Biochemist: This site asks a binder to cover greasy side chains while also satisfying the acidic and amide groups beside them, since burying a polar group without a partner is costly. The target is a DUF4177 domain-containing protein from Desulfobulbales, and the binder is a nanobody, numbered sequentially along its chain.

The target sequence is MKIIIGIFQNKEEVTKFHKYRMLDISSLTEVGPFFSKNQALSWMKELHSQIDNSEVAYIPENGDSKLKWYGFTFEE

The starting nanobody is EVQLVESGGGLVQAGGSLRLFCAASGFTVSSYLMAWLRQAPGKRREWVALILSSGSTYYADSVKDRFTISRDNAKNTVSLQMNSLKPEDTAIYFCARGIVDRGGLWGQGTQVTVSS

Structure prediction before any mutation:
């Protein structure tokens, strides 16, 4: 089982992402809020380092510094 | 062999407090991201709180300022102090290493029931 990890600001990003990767929405776990991209990245990097069969698959190129951040996982 | 065992659940009146415990064996809790999640009947499992190996803590909006996650490295446990409890907090509470659904390390859960 492979764990797919990402961070996001808007729920729409997760909806689009899981469809493009054909991931099972029932395996979605969300966390947050994080109050900066760096906090979300710290969570993501720590989780990735602790799960051998995992992939960091989604990090937005740009972000709105006024919005909160969230993380997600899927099982593939 | 790794295990997580939750305890401390029960019936409590709204406005009350309860402390949950998670005993870990087979690994050191301070070296891992640890989390509490909960599942109410008919609902999806939702994240409640997490503590990074660094000690940084984060909370869902629904429990912020009411719940506190902590760990006791000497006892190798993670705790969840729950104050100002509401009927909406009624759920089975799970301790987890990481936040991974079917492939993660989870305890069996402990029931928390908040009556009005």

Structural biologist: Every structure and outcome here is computed, and none is measured. Each trial makes replacements in the best binder so far, the template, and is judged against it. At the start, the nanobody's CDR1 and CDR2 lie against a target helix carrying Trp43, Glu46 and Gln50, while CDR3 reaches strand residues including Ile3 and Thr29.

Biochemist: In trial 1, does p.Leu33Ile + p.Leu50Gln + p.Leu52Arg push affinity up or down?

Structural biologist: Sharply down, by prediction. Binder Leu33 and Leu52 both rest on target Trp43 and Glu46, with binder Leu50 at the fringe. The variant has no reliable pose, so I can only suspect that the added polarity suits this aromatic patch poorly.

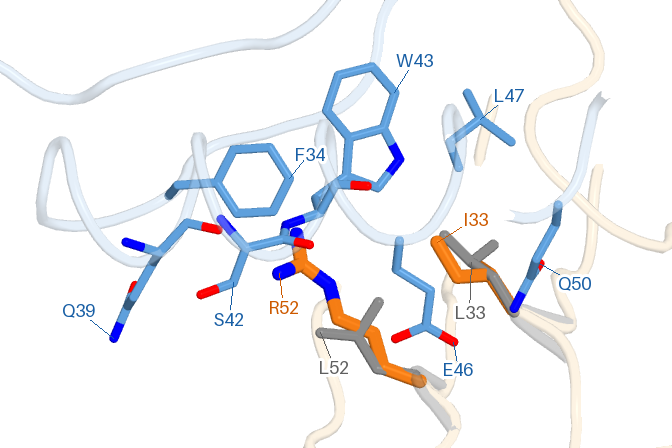
Replacements p.Leu33Ile and p.Leu52Arg, laid onto the template pose near target Trp43 and Glu46, with old side chains gray, new ones orange and target residues blue. In every panel, a dashed line is a polar contact in that particular model; the text follows the consensus of the predictions, so the two can differ.

Biochemist: Does trial 2, p.Ser53Glu + p.Gly98Asn, represent an improvement?

Structural biologist: No, a large predicted regression, with no dependable placement. Binder Ser53 hydrogen-bonds to target Glu46 through both backbone and side chain, so glutamate probably sets acid against acid. The new bulk at binder 98, near target Leu47, may also contribute.

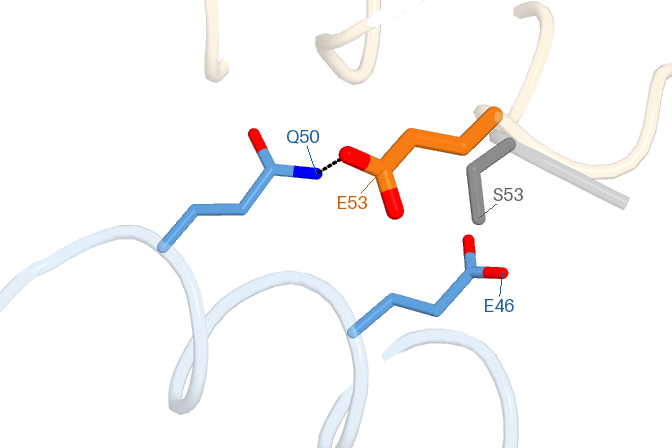
Replacement p.Ser53Glu with target Glu46 and Gln50.

Biochemist: Is the binder improved by trial 3, p.Ser31Asp + p.Leu52Phe + p.Ile99Leu?

Structural biologist: It appears not; modelled binding worsens greatly, and the pose shifts. Binder 31 loses its backbone hydrogen bond to target Gln50. Binder Phe52 leaves target Trp43 for Leu47 and Gln50, while binder 99 moves from target Thr29 and Val31 to Ile3 and Ile51. With so much rearranged, no single replacement can be blamed.

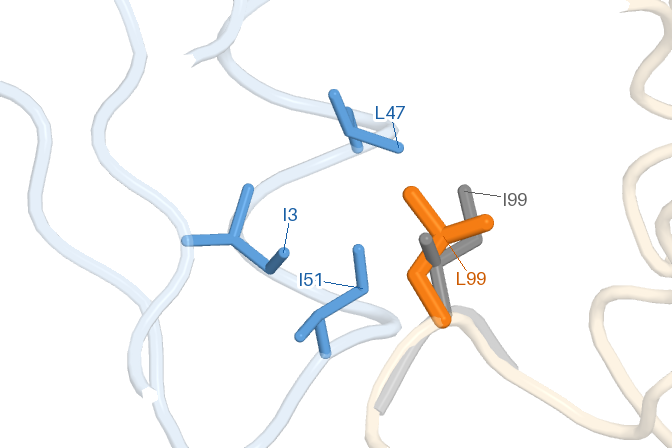
Replacement p.Ile99Leu, with the old binder laid onto the new pose, near target Ile3, Leu47 and Ile51.

Biochemist: Does trial 4, p.Tyr58Lys + p.Arg102Lys, strengthen or weaken the complex?

Structural biologist: It is predicted to weaken it severely, leaving no credible pose. Binder Tyr58 lies against target Phe34 and Gln39, and binder Arg102 forms a salt bridge with target Glu75. Lysine keeps arginine's charge but offers neither its flat guanidinium nor tyrosine's ring; either loss could matter.

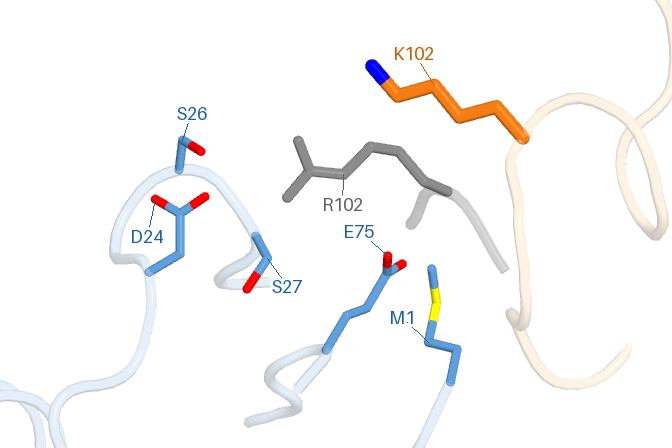
Replacement p.Arg102Lys, laid onto the template pose near target Met1 and Glu75.

Biochemist: Which way does trial 5, p.Ser31Lys + p.Tyr32Val + p.Leu50Val, move affinity?

Structural biologist: Far down, in the prediction, and the binder cannot be placed confidently. Binder Ser31 and Tyr32 both engage target Gln50, by backbone hydrogen bond and packing respectively. Valine at binder 32 and 50 shortens both side chains, which may leave the surface less well covered.

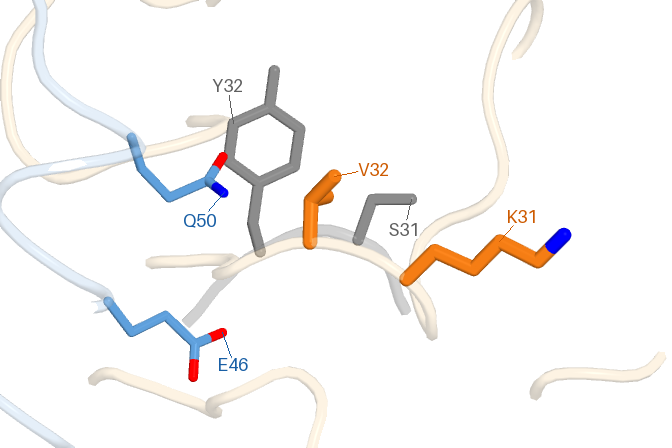
Replacements p.Tyr32Val and p.Ser31Lys with target Glu46 and Gln50.

Biochemist: Is trial 6, p.Ser31Asn + p.Leu33Gly, an advance?

Structural biologist: No, a major computed setback, without a trustworthy pose. Binder Leu33 covers target Trp43 while its backbone bonds to target Glu46 and Gln50. Glycine removes that cover and may loosen the backbone, although Asn31 in the binder is not cleared.

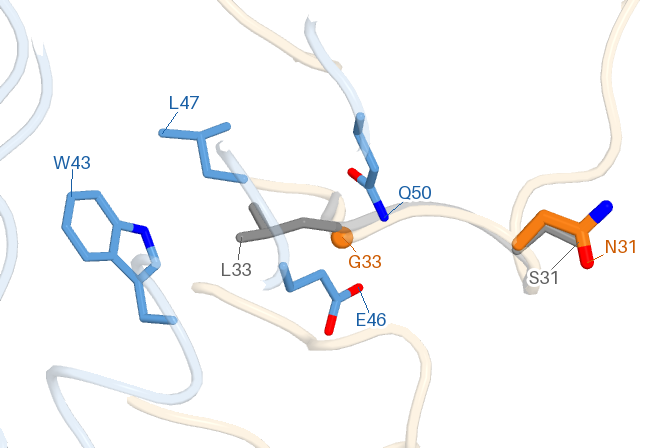
Replacements p.Leu33Gly and p.Ser31Asn, laid onto the template pose near target Trp43, Glu46 and Gln50.

Biochemist: Does the binder benefit from trial 7, p.Leu52Gly + p.Tyr58Trp + p.Arg102Gln?

Structural biologist: It appears not; predicted binding is much worse and the placement uncertain. The replacements strip a side chain from target Trp43, enlarge the ring beside target Phe34, and remove the charge paired with target Glu75. Any of these could be responsible.

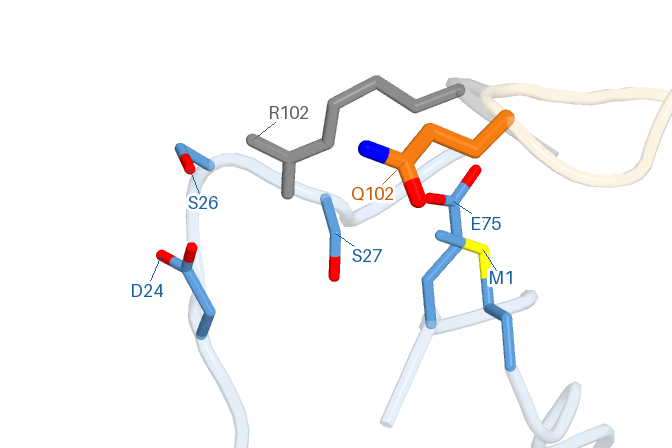
Replacement p.Arg102Gln, laid onto the template pose near target Met1 and Glu75.

Biochemist: Does trial 8, p.Leu50Thr + p.Tyr59Arg, tighten or loosen the complex?

Structural biologist: It tightens it in the model, and this becomes the template. Both CDR2 positions remain marginal, Thr50 grazing target Trp43 and Arg59 grazing target Gly32 and Pro33. Elsewhere, binder Leu33 gains target Leu47, binder Ile99 gains target Thr73 packing but loses Val31, and binder Arg44 loses a hydrogen bond to target Leu28. These contacts do not clearly explain the gain.

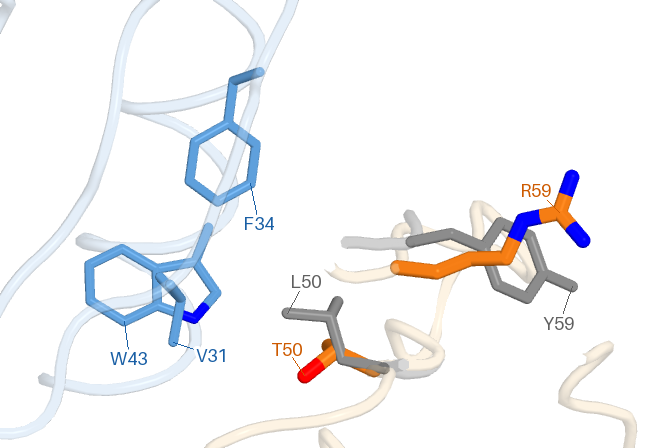
Replacements p.Leu50Thr and p.Tyr59Arg with target Val31, Phe34 and Trp43.

Biochemist: What is your opinion of trial 9, p.Leu33Ile + p.Leu52Phe: affinity up or down?

Structural biologist: Steeply down, as computed, with no convincing pose. The two binder leucines cover target Trp43, Glu46 and Leu47 between them. Both replacements remain hydrophobic, so I infer that shape matters: isoleucine branches nearer the backbone, and phenylalanine is broader and stiffer.

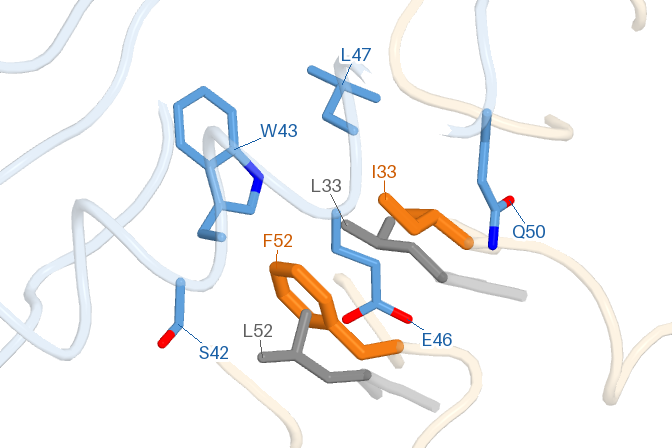
Replacements p.Leu33Ile and p.Leu52Phe with target Trp43, Glu46 and Leu47.

Biochemist: Does trial 10, p.Tyr32Ile + p.Tyr58Phe, represent an improvement?

Structural biologist: No, a predicted regression. Binder Ile32 still meets target Gln50, and binder Phe58 still meets target Phe34 and Gln39. However, the backbone bond from binder Ser31 to target Gln50 disappears, perhaps because its altered neighbor positions CDR1 differently.

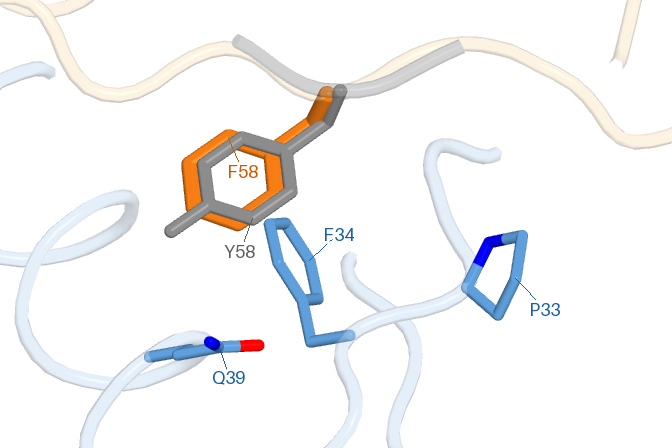
Replacement p.Tyr58Phe with target Pro33, Phe34 and Gln39.

Biochemist: Is the binder improved by trial 11, p.Leu52Met + p.Ile99Leu?

Structural biologist: It appears so in the prediction, and both pass into the template. Binder Met52 keeps target Trp43 and Glu46 and adds Ser42, plausibly because a flexible, unbranched chain can follow the helix surface. Binder Leu99 exchanges target Trp43 and Thr73 for Thr29, Val31 and Leu47. The credit belongs to the pair, and Leu99's presence in trial 3 shows how much context can matter.

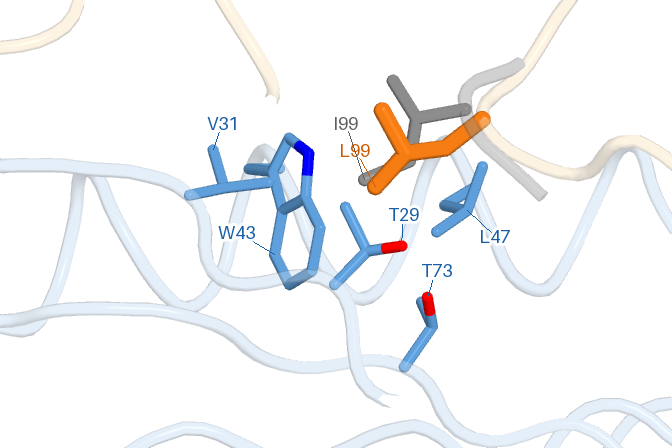
Replacement p.Ile99Leu with target Thr29, Val31, Trp43, Leu47 and Thr73.

Biochemist: Does trial 12, p.Leu33Ile + p.Met52Asp + p.Tyr58Phe, strengthen or weaken the complex?

Structural biologist: It weakens the modelled complex drastically, and no pose is dependable. Aspartate at binder 52 would replace methionine's packing with a negative charge beside target Glu46. Yet the binder's Ile33 and Phe58 have each appeared in poorer variants already, so repulsion may be only part of it.

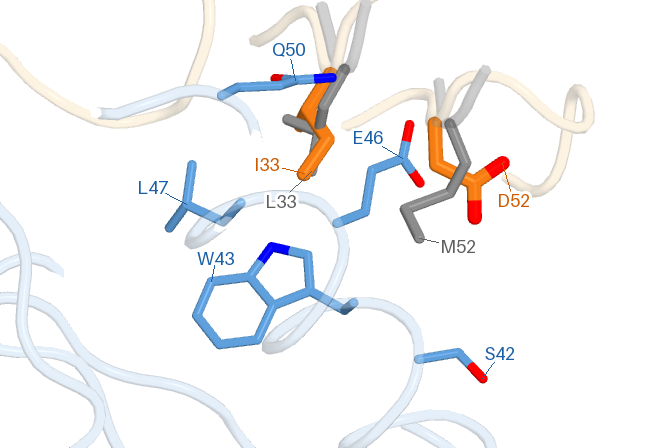
Replacements p.Leu33Ile and p.Met52Asp with target Ser42, Trp43 and Glu46.

Biochemist: Does trial 13, p.Thr50Leu + p.Ser53Thr, raise or lower affinity?

Structural biologist: Neither, the prediction suggests, so the template stays. Binder Leu50 now sits against target Val31 and Trp43, and binder Thr53 keeps serine's hydrogen bonds to target Glu46 while adding packing. Binder Asp101 also gains a backbone bond to target Glu75. Possibly offsetting this, binder Leu33 loses its bond to target Glu46, and binder Leu33 and Leu99 both leave target Leu47.

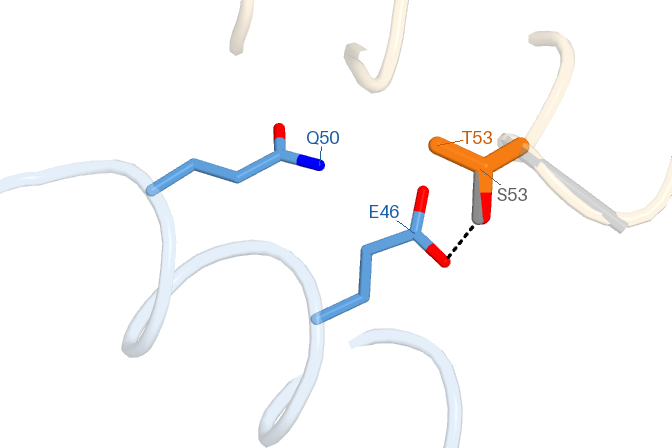
Replacement p.Ser53Thr with target Glu46 and Gln50.

Biochemist: Does trial 14, p.Leu33Glu + p.Arg59Met, make for better binding?

Structural biologist: No, predicted binding is far poorer. Binder Glu33 keeps leucine's contacts and even hydrogen-bonds to target Trp43, but it brings a carboxylate close to target Glu46. That repulsion is the likelier cause, though binder Met59, as peripheral as arginine was, also removes a positive charge.

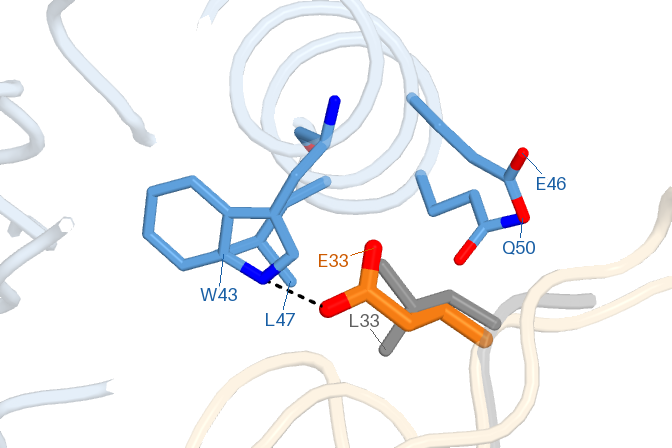
Replacement p.Leu33Glu with target Trp43, Glu46, Leu47 and Gln50.

Biochemist: Is the binder helped by trial 15, p.Tyr58Gln + p.Asp101Tyr?

Structural biologist: It appears not; computed binding is about the same, and neither is kept. Binder Tyr101 removes a like-charge encounter with target Glu75 and lies against it and target Ile3 and Ile51. Meanwhile, binder Gln58 keeps target Phe34 but loses Gln39, and binder Leu99 loses target Thr29 and Val31. Gains and losses may cancel.

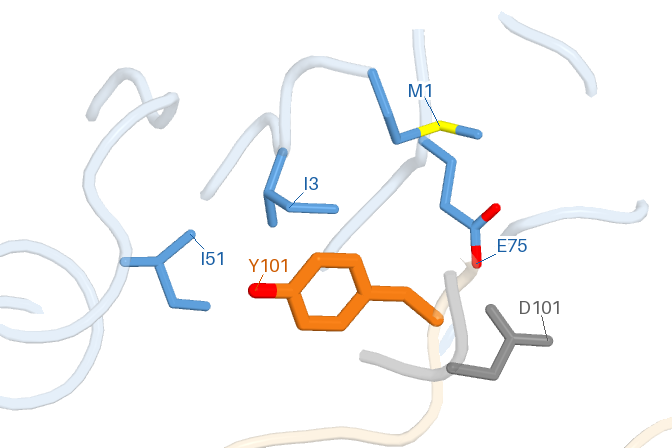
Replacement p.Asp101Tyr with target Ile3, Ile51 and Glu75.

Biochemist: Does trial 16, p.Met52Lys + p.Val100Trp, reinforce or weaken the complex?

Structural biologist: It is expected to weaken it greatly, with no reliable placement. Lysine at binder 52 might seem a partner for target Glu46, but that position also covers target Trp43. Tryptophan may be too large where binder Val100 meets target Ile3. The two effects cannot be separated.

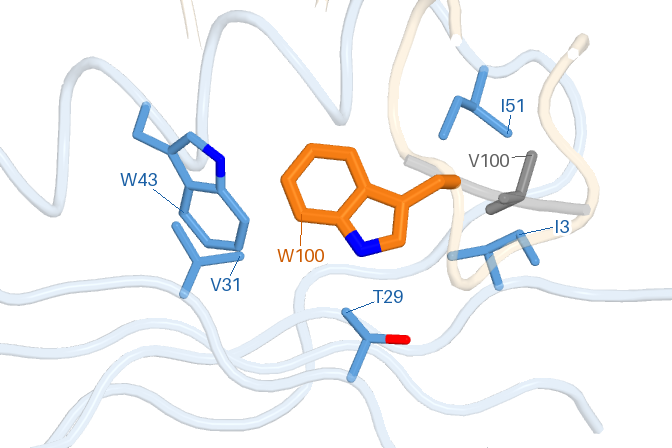
Replacement p.Val100Trp, laid onto the template pose near target Ile3, Trp43 and Ile51.

Biochemist: Does trial 17, p.Thr50Leu + p.Ser53Thr + p.Gly98Ser, push affinity up or down?

Structural biologist: Up, by prediction, and all three enter the template. Binder Leu50 and Thr53 make the same contacts as in trial 13, which was neutral, so Ser98 makes the difference in this background. Where glycine only brushed target Leu47, serine hydrogen-bonds to target Gln50 and touches Ile51. That apparently outweighs binder Ser31 losing its bond to target Gln50, and binder Leu33 losing target Glu46.

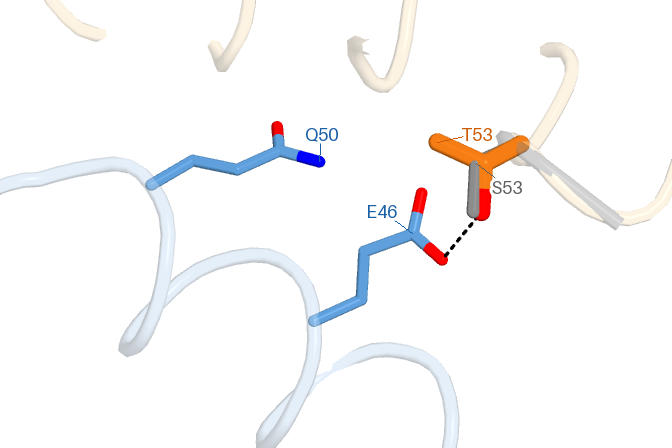
Replacement p.Ser53Thr with target Glu46 and Gln50.

Biochemist: Does trial 18, p.Arg59Leu + p.Ser98Thr, represent an improvement?

Structural biologist: No, a modelled regression. Binder Thr98 contacts target Gln50 and Ile51 but lacks serine's hydrogen bond, perhaps because its methyl group turns the hydroxyl away. Binder Leu59 stays peripheral, though the lost charge could count. A new bond from binder Arg44 to the backbone of target Ile25 does not compensate.

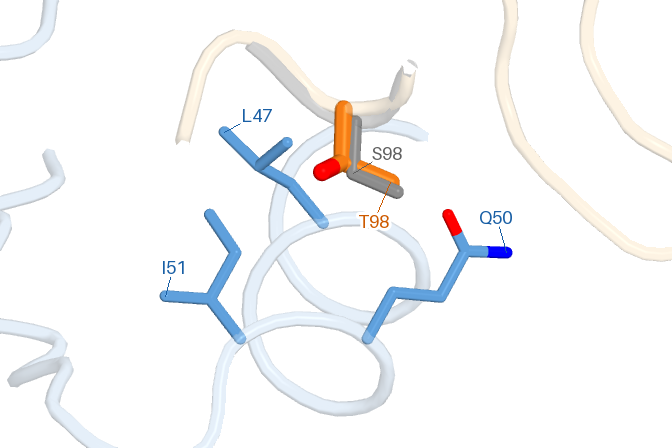
Replacement p.Ser98Thr with target Leu47, Gln50 and Ile51.

Biochemist: Is the binder improved by trial 19, p.Ser31Asn + p.Met52Phe + p.Ser98Gly?

Structural biologist: It appears not; predicted binding is much worse, with no confident placement. Glycine at binder 98 gives up the hydroxyl that bonds to target Gln50, and phenylalanine at binder 52 again sets a rigid ring against the helix. Binder Ser31 is only marginally in contact by now, so I suspect it least.

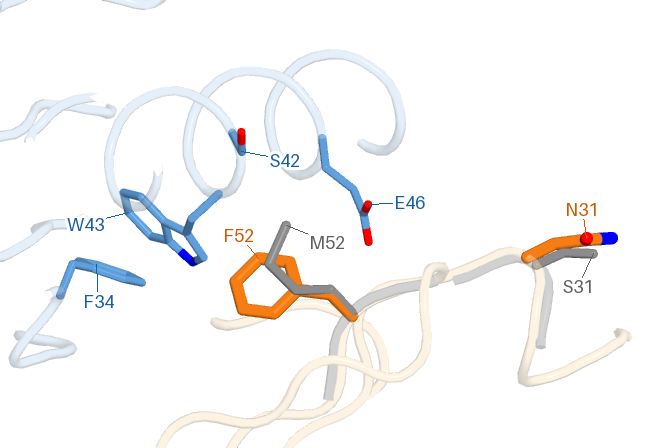
Replacements p.Met52Phe and p.Ser31Asn, laid onto the template pose near target Ser42, Trp43 and Glu46.

Biochemist: Which design comes out best overall?

Structural biologist: The template from trial 17, which has a confident modelled interface and is predicted to bind far better than the start. Its net change is p.Leu52Met + p.Ser53Thr + p.Tyr59Arg + p.Gly98Ser + p.Ile99Leu, with position 50 back at leucine.

Its sequence is EVQLVESGGGLVQAGGSLRLFCAASGFTVSSYLMAWLRQAPGKRREWVALIMTSGSTYRADSVKDRFTISRDNAKNTVSLQMNSLKPEDTAIYFCARSLVDRGGLWGQGTQVTVSS

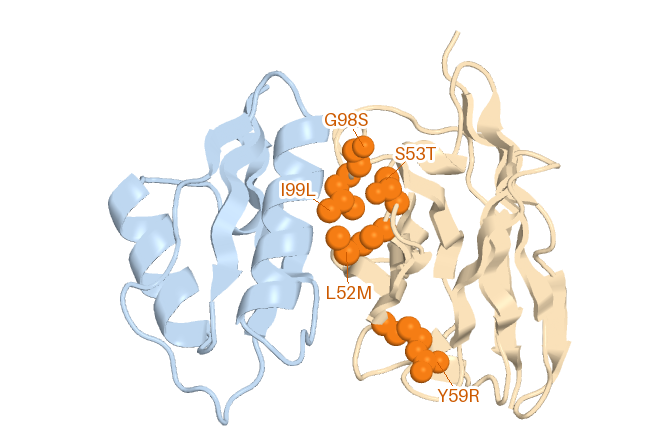
The whole final complex, with the target pale blue, the binder pale orange and side chains that differ from the start as orange spheres.

Biochemist: What, then, does this target want from a binder?

Structural biologist: The predictions favor aliphatic cover around target Val31, Trp43 and Leu47, supplied by binder Leu50, Met52 and Leu99, with binder Val100 against target Ile51. They favor small hydroxyl side chains for the helix's polar groups: threonine or serine at binder 53 for target Glu46, and serine at binder 98 for target Gln50. Binder Tyr32 and the backbone of Leu33 also hold target Gln50. Binder Tyr58 covers target Phe34 and Gln39, and framework Arg44, Trp47 and Asp61 meet the target between Leu28 and Pro33. Binder Arg59 accompanies a gain, but its role is unexplained.

The predictions disfavor acids at binder 33, 52 or 53, all close to target Glu46. Every variant that replaces binder Leu33 fares much worse, as does every one with a charge, glycine or phenylalanine at binder 52. Since the replacements come in groups, these are patterns rather than individual verdicts, but they point toward flexible hydrophobic side chains over the target's tryptophan and compact hydrogen-bonding ones beside it.